# Side-chain substitutions in a minibinder against a Bifidobacterium thiamine-binding protein

A site that mixes nonpolar side chains with exposed backbone and charged groups poses a chemical problem: a binder must cover the greasy surface without leaving polar atoms buried and unpaired. The target here, a thiamine-binding protein domain-containing protein from Bifidobacterium, presents such a site across its strands, loops and a helix. The binder is a helical minibinder of 94 residues. All structures and binding effects are computed, not measured.

Target sequence: MNESKQINRNAVRQEVPTDPETGKPYINTVAAVAIAPSGVGAELSEYVSQAVAVIRDSGLPNETNAMFTNIEGDLDDVLRVVRDATMKLAEQGYRTGVTLKLDIRPGFSGQLTEKSKLVDELLAE

Starting binder sequence: SMTNREILEKVLKQARMMLKYIEDKAAADVLDPATNKKYIESARKLVSIVEDLIDKDDYTDDDVDEMEVILFNGVYNFADKYGDDALFDKIFNS

A model of the two together, with the target as the first chain:
Amino acid sequence: MNESKQINRNAVRQEVPTDPETGKPYINTVAAVAIAPSGVGAELSEYVSQAVAVIRDSGLPNETNAMFTNIEGDLDDVLRVVRDATMKLAEQGYRTGVTLKLDIRPGFSGQLTEKSKLVDELLAE
Amino acid sequence: SMTNREILEKVLKQARMMLKYIEDKAAADVLDPATNKKYIESARKLVSIVEDLIDKDDYTDDDVDEMEVILFNGVYNFADKYGDDALFDKIFNS
């Protein structure tokens, strides 16, 4: 405890912005998410597409790569989107695998690429 | 039924097929250079992770399931991105 507590003694802290509508601290978060059911057959792609649609329809900036769908937003919103995407599969009774990594950087924004912002704007309808 | 080792070796083969597919698309200039680089780097990372799991031979059922989930998600993402409905079958039914 004492070594980890002392490691950041000289670290530069960022001021934590407050959401002007709610008064809550805005905790910028990038999440890397992979969601799929455990199972068989060609219909597995359909279940993944349902979960990915939740992420795309969330209005949060997102992008994809070979391993993950990445999303960015306030921590509460990011976790809600991941939960809702998971529920698309879990509520149907499928064993669902979720890999989730969070990079939480209060005071930051725009950590995803410009291309993912464009994709979000095209899919935000 | 397959052992965990056999599943990981199959996942490695499939991840390498996915990487080759992305490399071929990049060589054909299908997407912009920055996107191609990102896709190649992530595909190479997945291959490396699976290779390391196999080499260490110290993995659990959960590790194996995680690699399958990640690979499946990645192949879906690329099938969608490139508009290639046949990619899923090429990789998983080979």

Each trial makes one or two substitutions in the incumbent, the best design so far, and is judged against it.

## Helices 2 and 3 across the target's loop and strands

Trial 1 combines Ile49→Arg in helix 2 with Asn73→Ile in helix 3, and the pair sharply lowers predicted affinity. In the starting design, binder Ile49 rests against target Met67, while binder Asn73 touches target Ala34 and hydrogen-bonds to the backbone of Ile35. The variant cannot be placed reliably on the target, so its contacts are unknown. A charge beside methionine may be unfavorable, but the two substitutions are not separated.

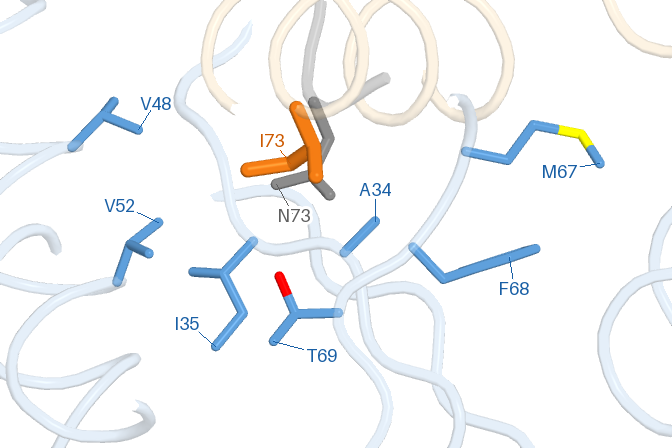
Asn73→Ile near target Ala34, Ile35 and Phe68, with the old side chain gray, the new one orange and target residues blue. Only one of the repeated predictions is pictured each time, with dashes for its possible hydrogen bonds; a bond that most other predictions lack is treated as absent in the text.

Trial 2 tests Ser42→Phe in helix 2, which is modelled as strongly affinity-reducing. The serine lies against Asn65 and Ala66 in a target loop and hydrogen-bonds to the Ala66 backbone. No dependable binding arrangement emerges with phenylalanine, possibly because a rigid ring is hard to fit so close to the loop.

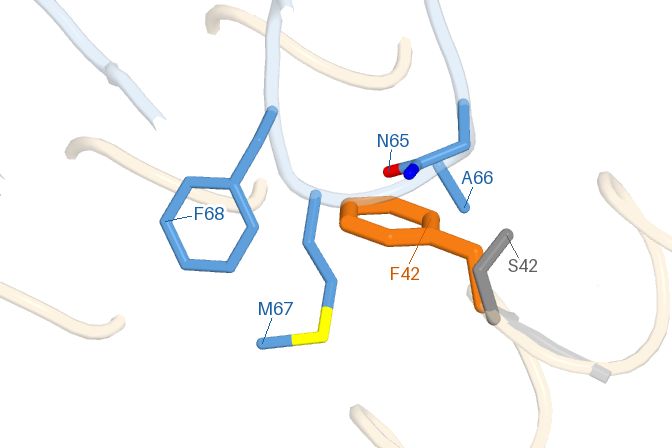
Ser42→Phe laid onto the earlier design's pose, beside target Asn65, Ala66, Met67 and Phe68.

After Ser42→Asp and Lys45→Arg, both in helix 2, predicted affinity in trial 3 is lower. Aspartate still touches target Ala66 but gives up the backbone hydrogen bond and the contact with Asn65. Arginine only grazes target Met67, where lysine had packed. Elsewhere, binder Tyr39 leaves target Asn65, and binder Glu66 gains packing against target Thr99. A carboxylate cannot donate a hydrogen bond and is costly to bury, which may contribute.

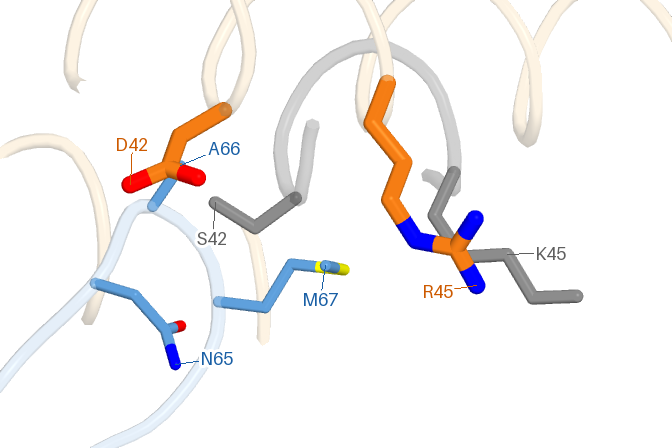
Ser42→Asp and Lys45→Arg beside target Asn65, Ala66 and Met67.

Trial 4 pairs Arg44→Lys in helix 2 with Phe72→Ala in helix 3, and together they raise predicted affinity. Binder position 44 has no lasting target contact with either side chain. Binder Phe72 lies against target Ala36, Leu44 and Ser45, whereas alanine just brushes Ala36. Lost contact does not itself explain a gain, although removing the ring may let the helix settle more comfortably. Both substitutions enter the incumbent.

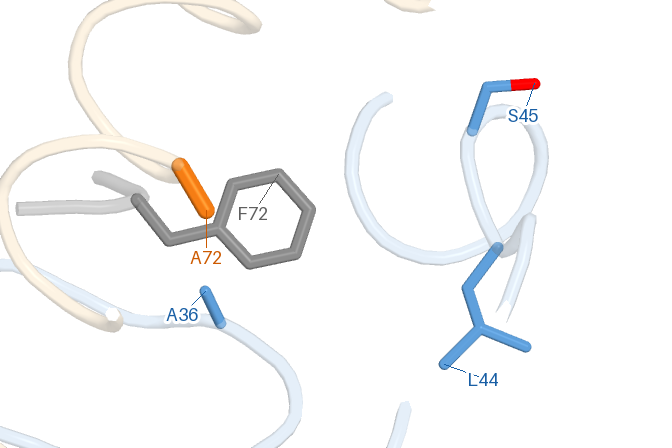
Phe72→Ala facing target Ala36, Leu44 and Ser45.

Trial 5, Leu46→Arg in helix 2 with Ile70→Tyr in helix 3, is computed to be strongly affinity-reducing. Both original side chains cover target Met67, and the isoleucine also meets Phe68. Arginine keeps the Met67 contact, touches target Ala66 and hydrogen-bonds to its backbone, while tyrosine spreads across target Ala34, Met67, Phe68 and Thr99. Binder Tyr39 and Lys45, however, lose their packing on the loop. The larger, more polar pair may disturb the fit around the methionine.

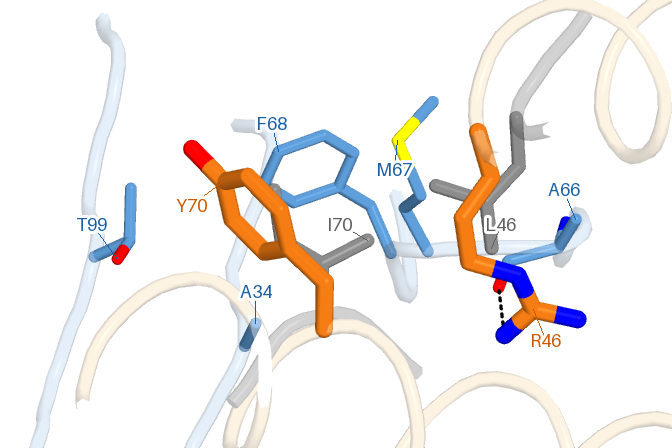
Ile70→Tyr and Leu46→Arg among target Ala34, Ala66, Met67, Phe68 and Thr99.

After Ser42→Phe and Ile70→Val in trial 6, expected affinity is far lower. The incumbent holds target Asn65 and Ala66 through the serine and target Met67 and Phe68 through the isoleucine, but the variant yields no trustworthy complex. Phenylalanine alone has a similar effect in trial 2, so little can be concluded about valine.

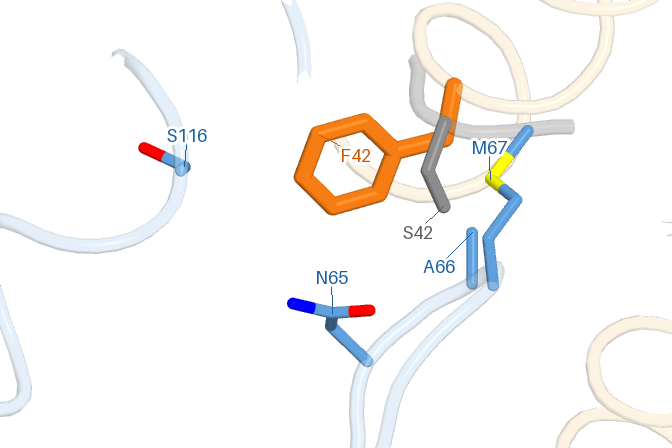
Ser42→Phe with target Asn65, Ala66, Met67 and Ser116.

Trial 7 introduces the neighboring Ser42→Trp and Ala43→Phe, which lower predicted affinity. Tryptophan lacks the serine's backbone hydrogen bond and stretches over target Ala66, Met67, Phe68, Val119 and Leu123. Phenylalanine meets target Met67, whereas alanine only skimmed Ala66. Other contacts form, including binder Phe92 with target Leu44, but the salt bridge from binder Lys38 to target Glu63 breaks and binder Lys45 leaves Met67. The new surface apparently fails to repay that disruption.

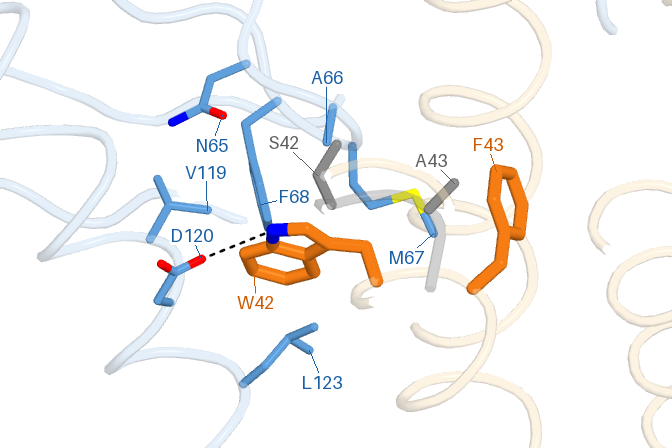
Ser42→Trp and Ala43→Phe near target Ala66, Met67, Phe68, Val119 and Leu123.

Trial 8, Asn73→Val with Asn93→Asp, is modelled as roughly affinity-neutral. Valine stays against target Ala34, but its side chain cannot hydrogen-bond to the Ile35 backbone, and binder Val69 also loses contact with Ile35. Binder position 93, in a loop, makes no steady contact before or after. The asparagine's hydrogen bond thus appears dispensable, which casts suspicion on Ile49→Arg in trial 1. The incumbent is retained.

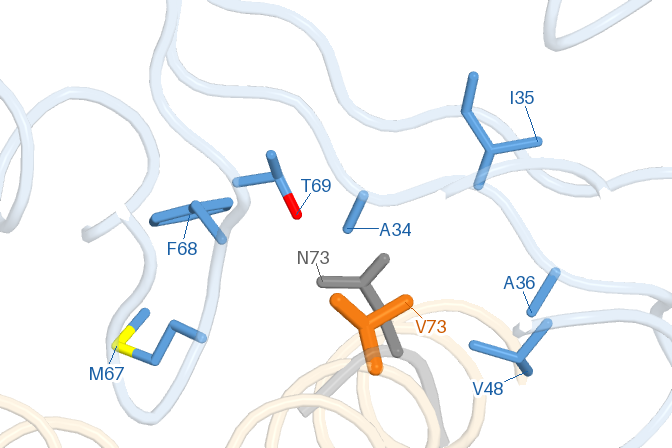
Asn73→Val beside target Ala34, Ile35, Ala36 and Phe68.

After Ser42→Trp alone, in trial 9, computed affinity is far lower. The indole lies against target Asn65, Ala66, Ser116 and Val119, and a hydrogen bond to target Asp120 replaces the one to Ala66. As in trial 7, binder Lys38, Tyr39 and Lys45 lose their respective contacts with target Glu63, Asn65 and Met67, despite gains elsewhere. A large ring here seems to unseat the adjoining turns of helix 2.

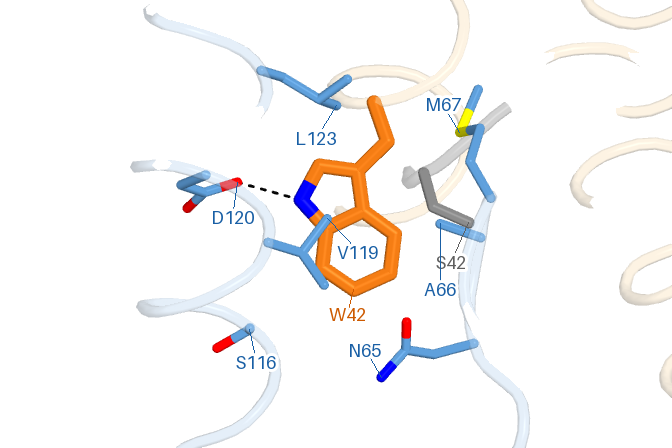
Ser42→Trp among target Asn65, Ala66, Ser116, Val119 and Asp120.

## Around target Thr64, Asn65 and Ala66

Trial 10 makes Ala43→Gly in helix 2, and this raises predicted affinity. Both residues make only glancing contact with target Ala66, but Met18 in binder helix 1 now packs against it. Glycine usually costs helix stability, yet removing the methyl group may allow closer packing here. Size is not a full explanation, since Phe43 accompanies the milder of the two Trp42 losses. Gly43 is carried forward.

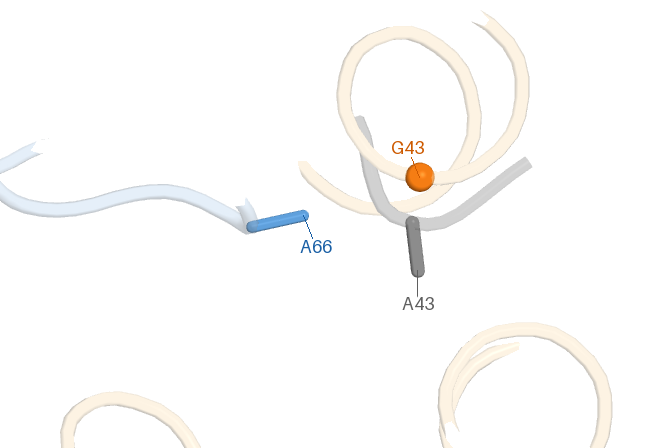
Ala43→Gly next to target Ala66.

Trial 11, Lys37→Ile in helix 2 with Phe78→Val in helix 3, is predicted to be affinity-enhancing. Neither residue at binder position 37 engages the target steadily. Valine keeps the phenylalanine's contact with target Ala66 but releases Asn65, which binder Lys38 now touches. Binder Tyr39 gains hydrogen bonds to the side chain and backbone of target Thr64, while binder Glu66 loses its bond to target Thr99. The smaller residue may give its neighbors room, though the credit belongs to the pair, and both join the incumbent.

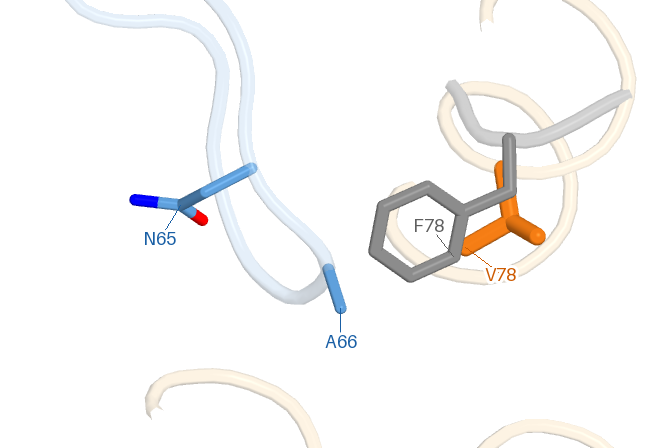
Phe78→Val beside target Asn65 and Ala66.

After Tyr39→Phe in helix 2 and Asp65→Glu in helix 3, modelled affinity in trial 12 is about the same. Phenylalanine forfeits the hydrogen bonds to target Thr64 but still covers target Thr64, Asn65 and Ala66. The new glutamate preserves the aspartate's salt bridge to target Arg95. Ring packing and charge may matter more here than the hydroxyl or the length of the acid. Neither substitution is kept.

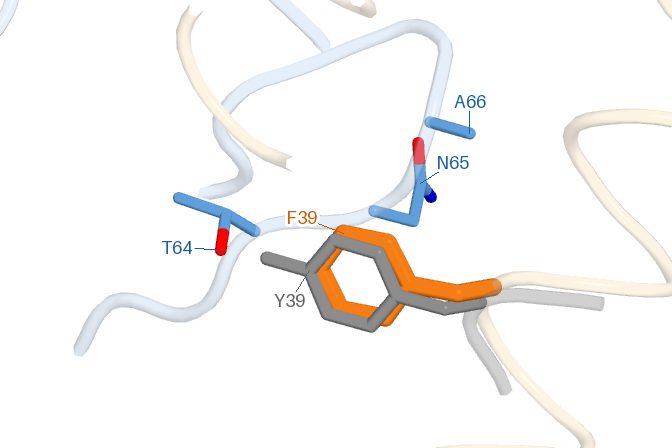
Tyr39→Phe against target Thr64, Asn65 and Ala66.

Trial 13 makes Met18→Gln in helix 1, which leaves predicted affinity essentially unchanged. Methionine's packing against target Ala66 gives way to a hydrogen bond with that residue's backbone. The interactions seem to be of similar worth, perhaps because the amide must shed water to form its bond. The incumbent keeps methionine.

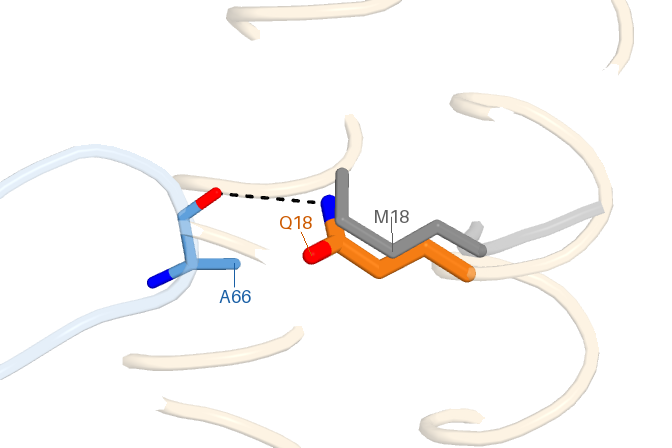
Met18→Gln next to target Ala66.

## Helix 3 along the target's helix and strands

Trial 14, Tyr39→Phe with Tyr76→Phe, is computed to be about affinity-neutral. Binder position 39 again retains its packing while losing the bonds to target Thr64. At binder position 76, either ring lies along Val48, Ser49 and Val52 of the target helix. Neither hydroxyl appears essential, but the incumbent stands with both tyrosines.

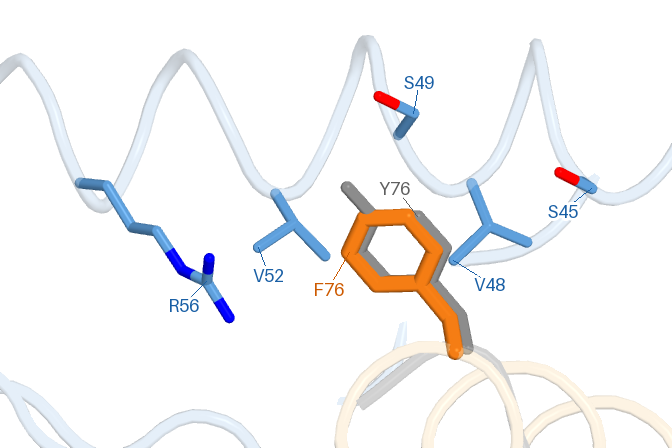
Tyr76→Phe alongside target Val48, Ser49, Val52 and Arg56.

After Gly43→Ile and Ile70→Asp in trial 15, expected affinity is far lower. Like glycine, isoleucine at binder position 43 hardly reaches target Ala66, and binder Met18 loses its contact there. Aspartate touches and hydrogen-bonds to target Thr99 but abandons Met67 and Phe68, while binder Asn73 stops packing against target Ile35. Replacing nonpolar cover with a charge is a plausible cause, although crowding at position 43 may share the blame.

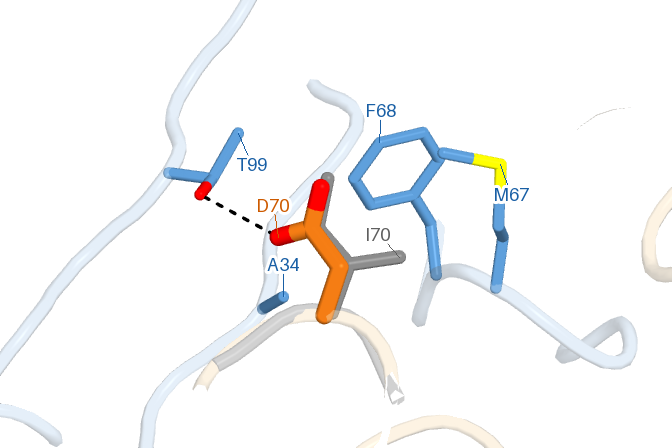
Ile70→Asp among target Ala34, Met67, Phe68 and Thr99.

Trial 16 introduces Asn73→Trp, which keeps predicted affinity about level. Tryptophan retains contact with target Ala34 and Ile35 and extends to Val48, Ala51, Val52, Ile55, Phe68 and Thr69. Hydrogen bonds to target Thr69 and the Val33 backbone replace the one to Ile35. These contacts do not explain why so much added packing brings no gain, and the asparagine stays.

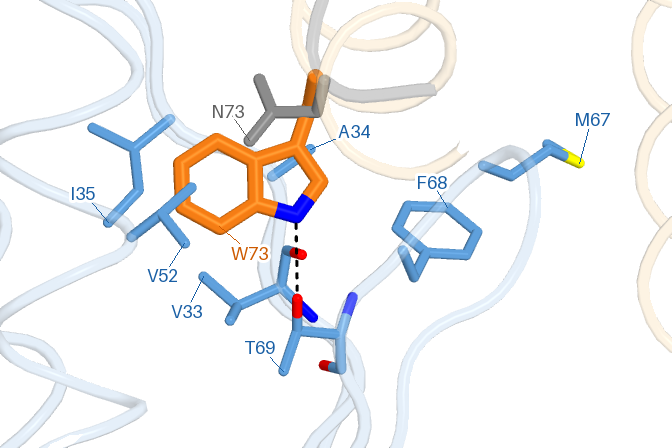
Asn73→Trp among target Val33, Ala34, Ile35, Val52, Phe68 and Thr69.

## Helix 2 from target Glu63 to Met67

Trial 17, Lys38→Tyr with Leu46→Phe, is modelled as close to affinity-neutral. Tyrosine exchanges the salt bridge to target Glu63 for hydrogen bonds with target Glu63, Asn65 and Asn70, and lies against Glu63 and Asn65. Phenylalanine covers target Met67 as leucine does. Each replacement plausibly fills the old role, although opposing effects could also cancel. Neither is adopted.

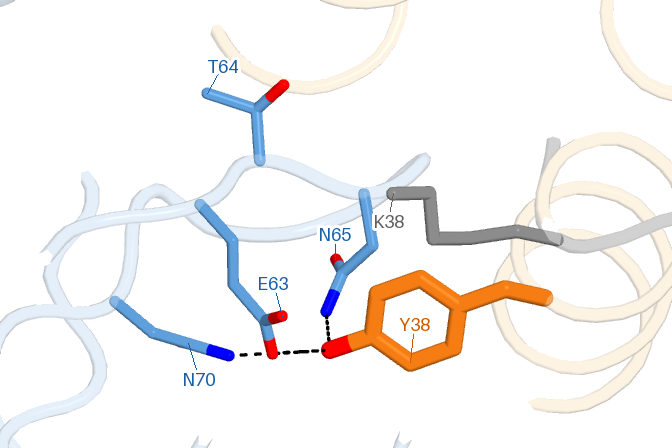
Lys38→Tyr near target Glu63, Thr64, Asn65 and Asn70.

After Ser42→Leu in trial 18, predicted affinity is about the same. Leucine loses the hydrogen bond to target Ala66, but stays against Asn65 and Ala66 and adds Met67. The earlier losses at this position may therefore reflect ring shape or charge more than the missing bond, though this incumbent's Gly43 and Val78 could also offer extra room. Serine is retained.

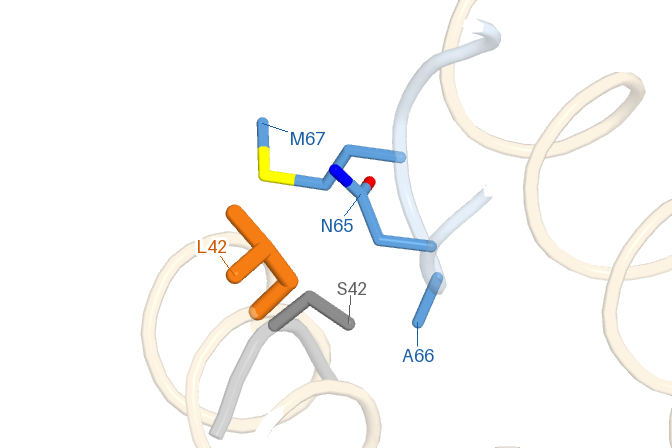
Ser42→Leu beside target Asn65, Ala66 and Met67.

## The complete interface

The best design overall is the one from trial 11, carrying Lys37→Ile, Ala43→Gly, Arg44→Lys, Phe72→Ala and Phe78→Val. Its predicted binding is far better than that of the start, and its interface is modelled with confidence.

Final binder sequence: SMTNREILEKVLKQARMMLKYIEDKAAADVLDPATNIKYIESGKKLVSIVEDLIDKDDYTDDDVDEMEVILANGVYNVADKYGDDALFDKIFNS

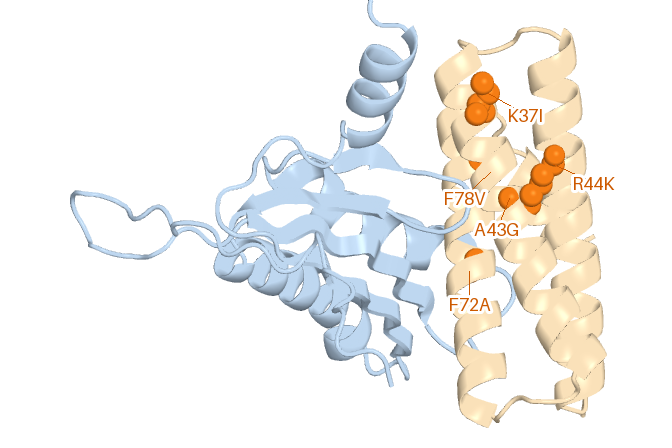
The final complex, with the target pale blue, the binder pale orange and side chains that differ from the start as orange spheres.

The predictions favor a binder that fits closely around the target segment from Thr64 to Phe68. Binder Leu46 and Ile70 supply nonpolar cover for target Met67, binder Asn77 hydrogen-bonds to the loop backbone, and a ring at binder position 39 serves with or without its hydroxyl. Beside target Ala66, the favored binder residues are serine or leucine at 42, glycine at 43, and methionine or glutamine at 18. Alanine at 72 and valine at 78 are preferred to phenylalanine, although each is tested only with a second substitution.

Farther out, binder Val69 and the tolerant position 73 cover the target's strands, while aromatic binder residues 76, 88 and 92 line its helix. Binder Lys38, Asp65 and Asp80 pair with target Glu63, Arg95 and Arg56, respectively, though several of these outer contacts are never tested alone.

The predictions argue against aromatic rings at binder position 42 and, on the weaker evidence of paired substitutions, against charge at 42, 46, 49 or 70 and tyrosine at 70. They favor compact side chains beside target Ala66, nonpolar packing over Met67 and Phe68, and complementary polar groups at the edges.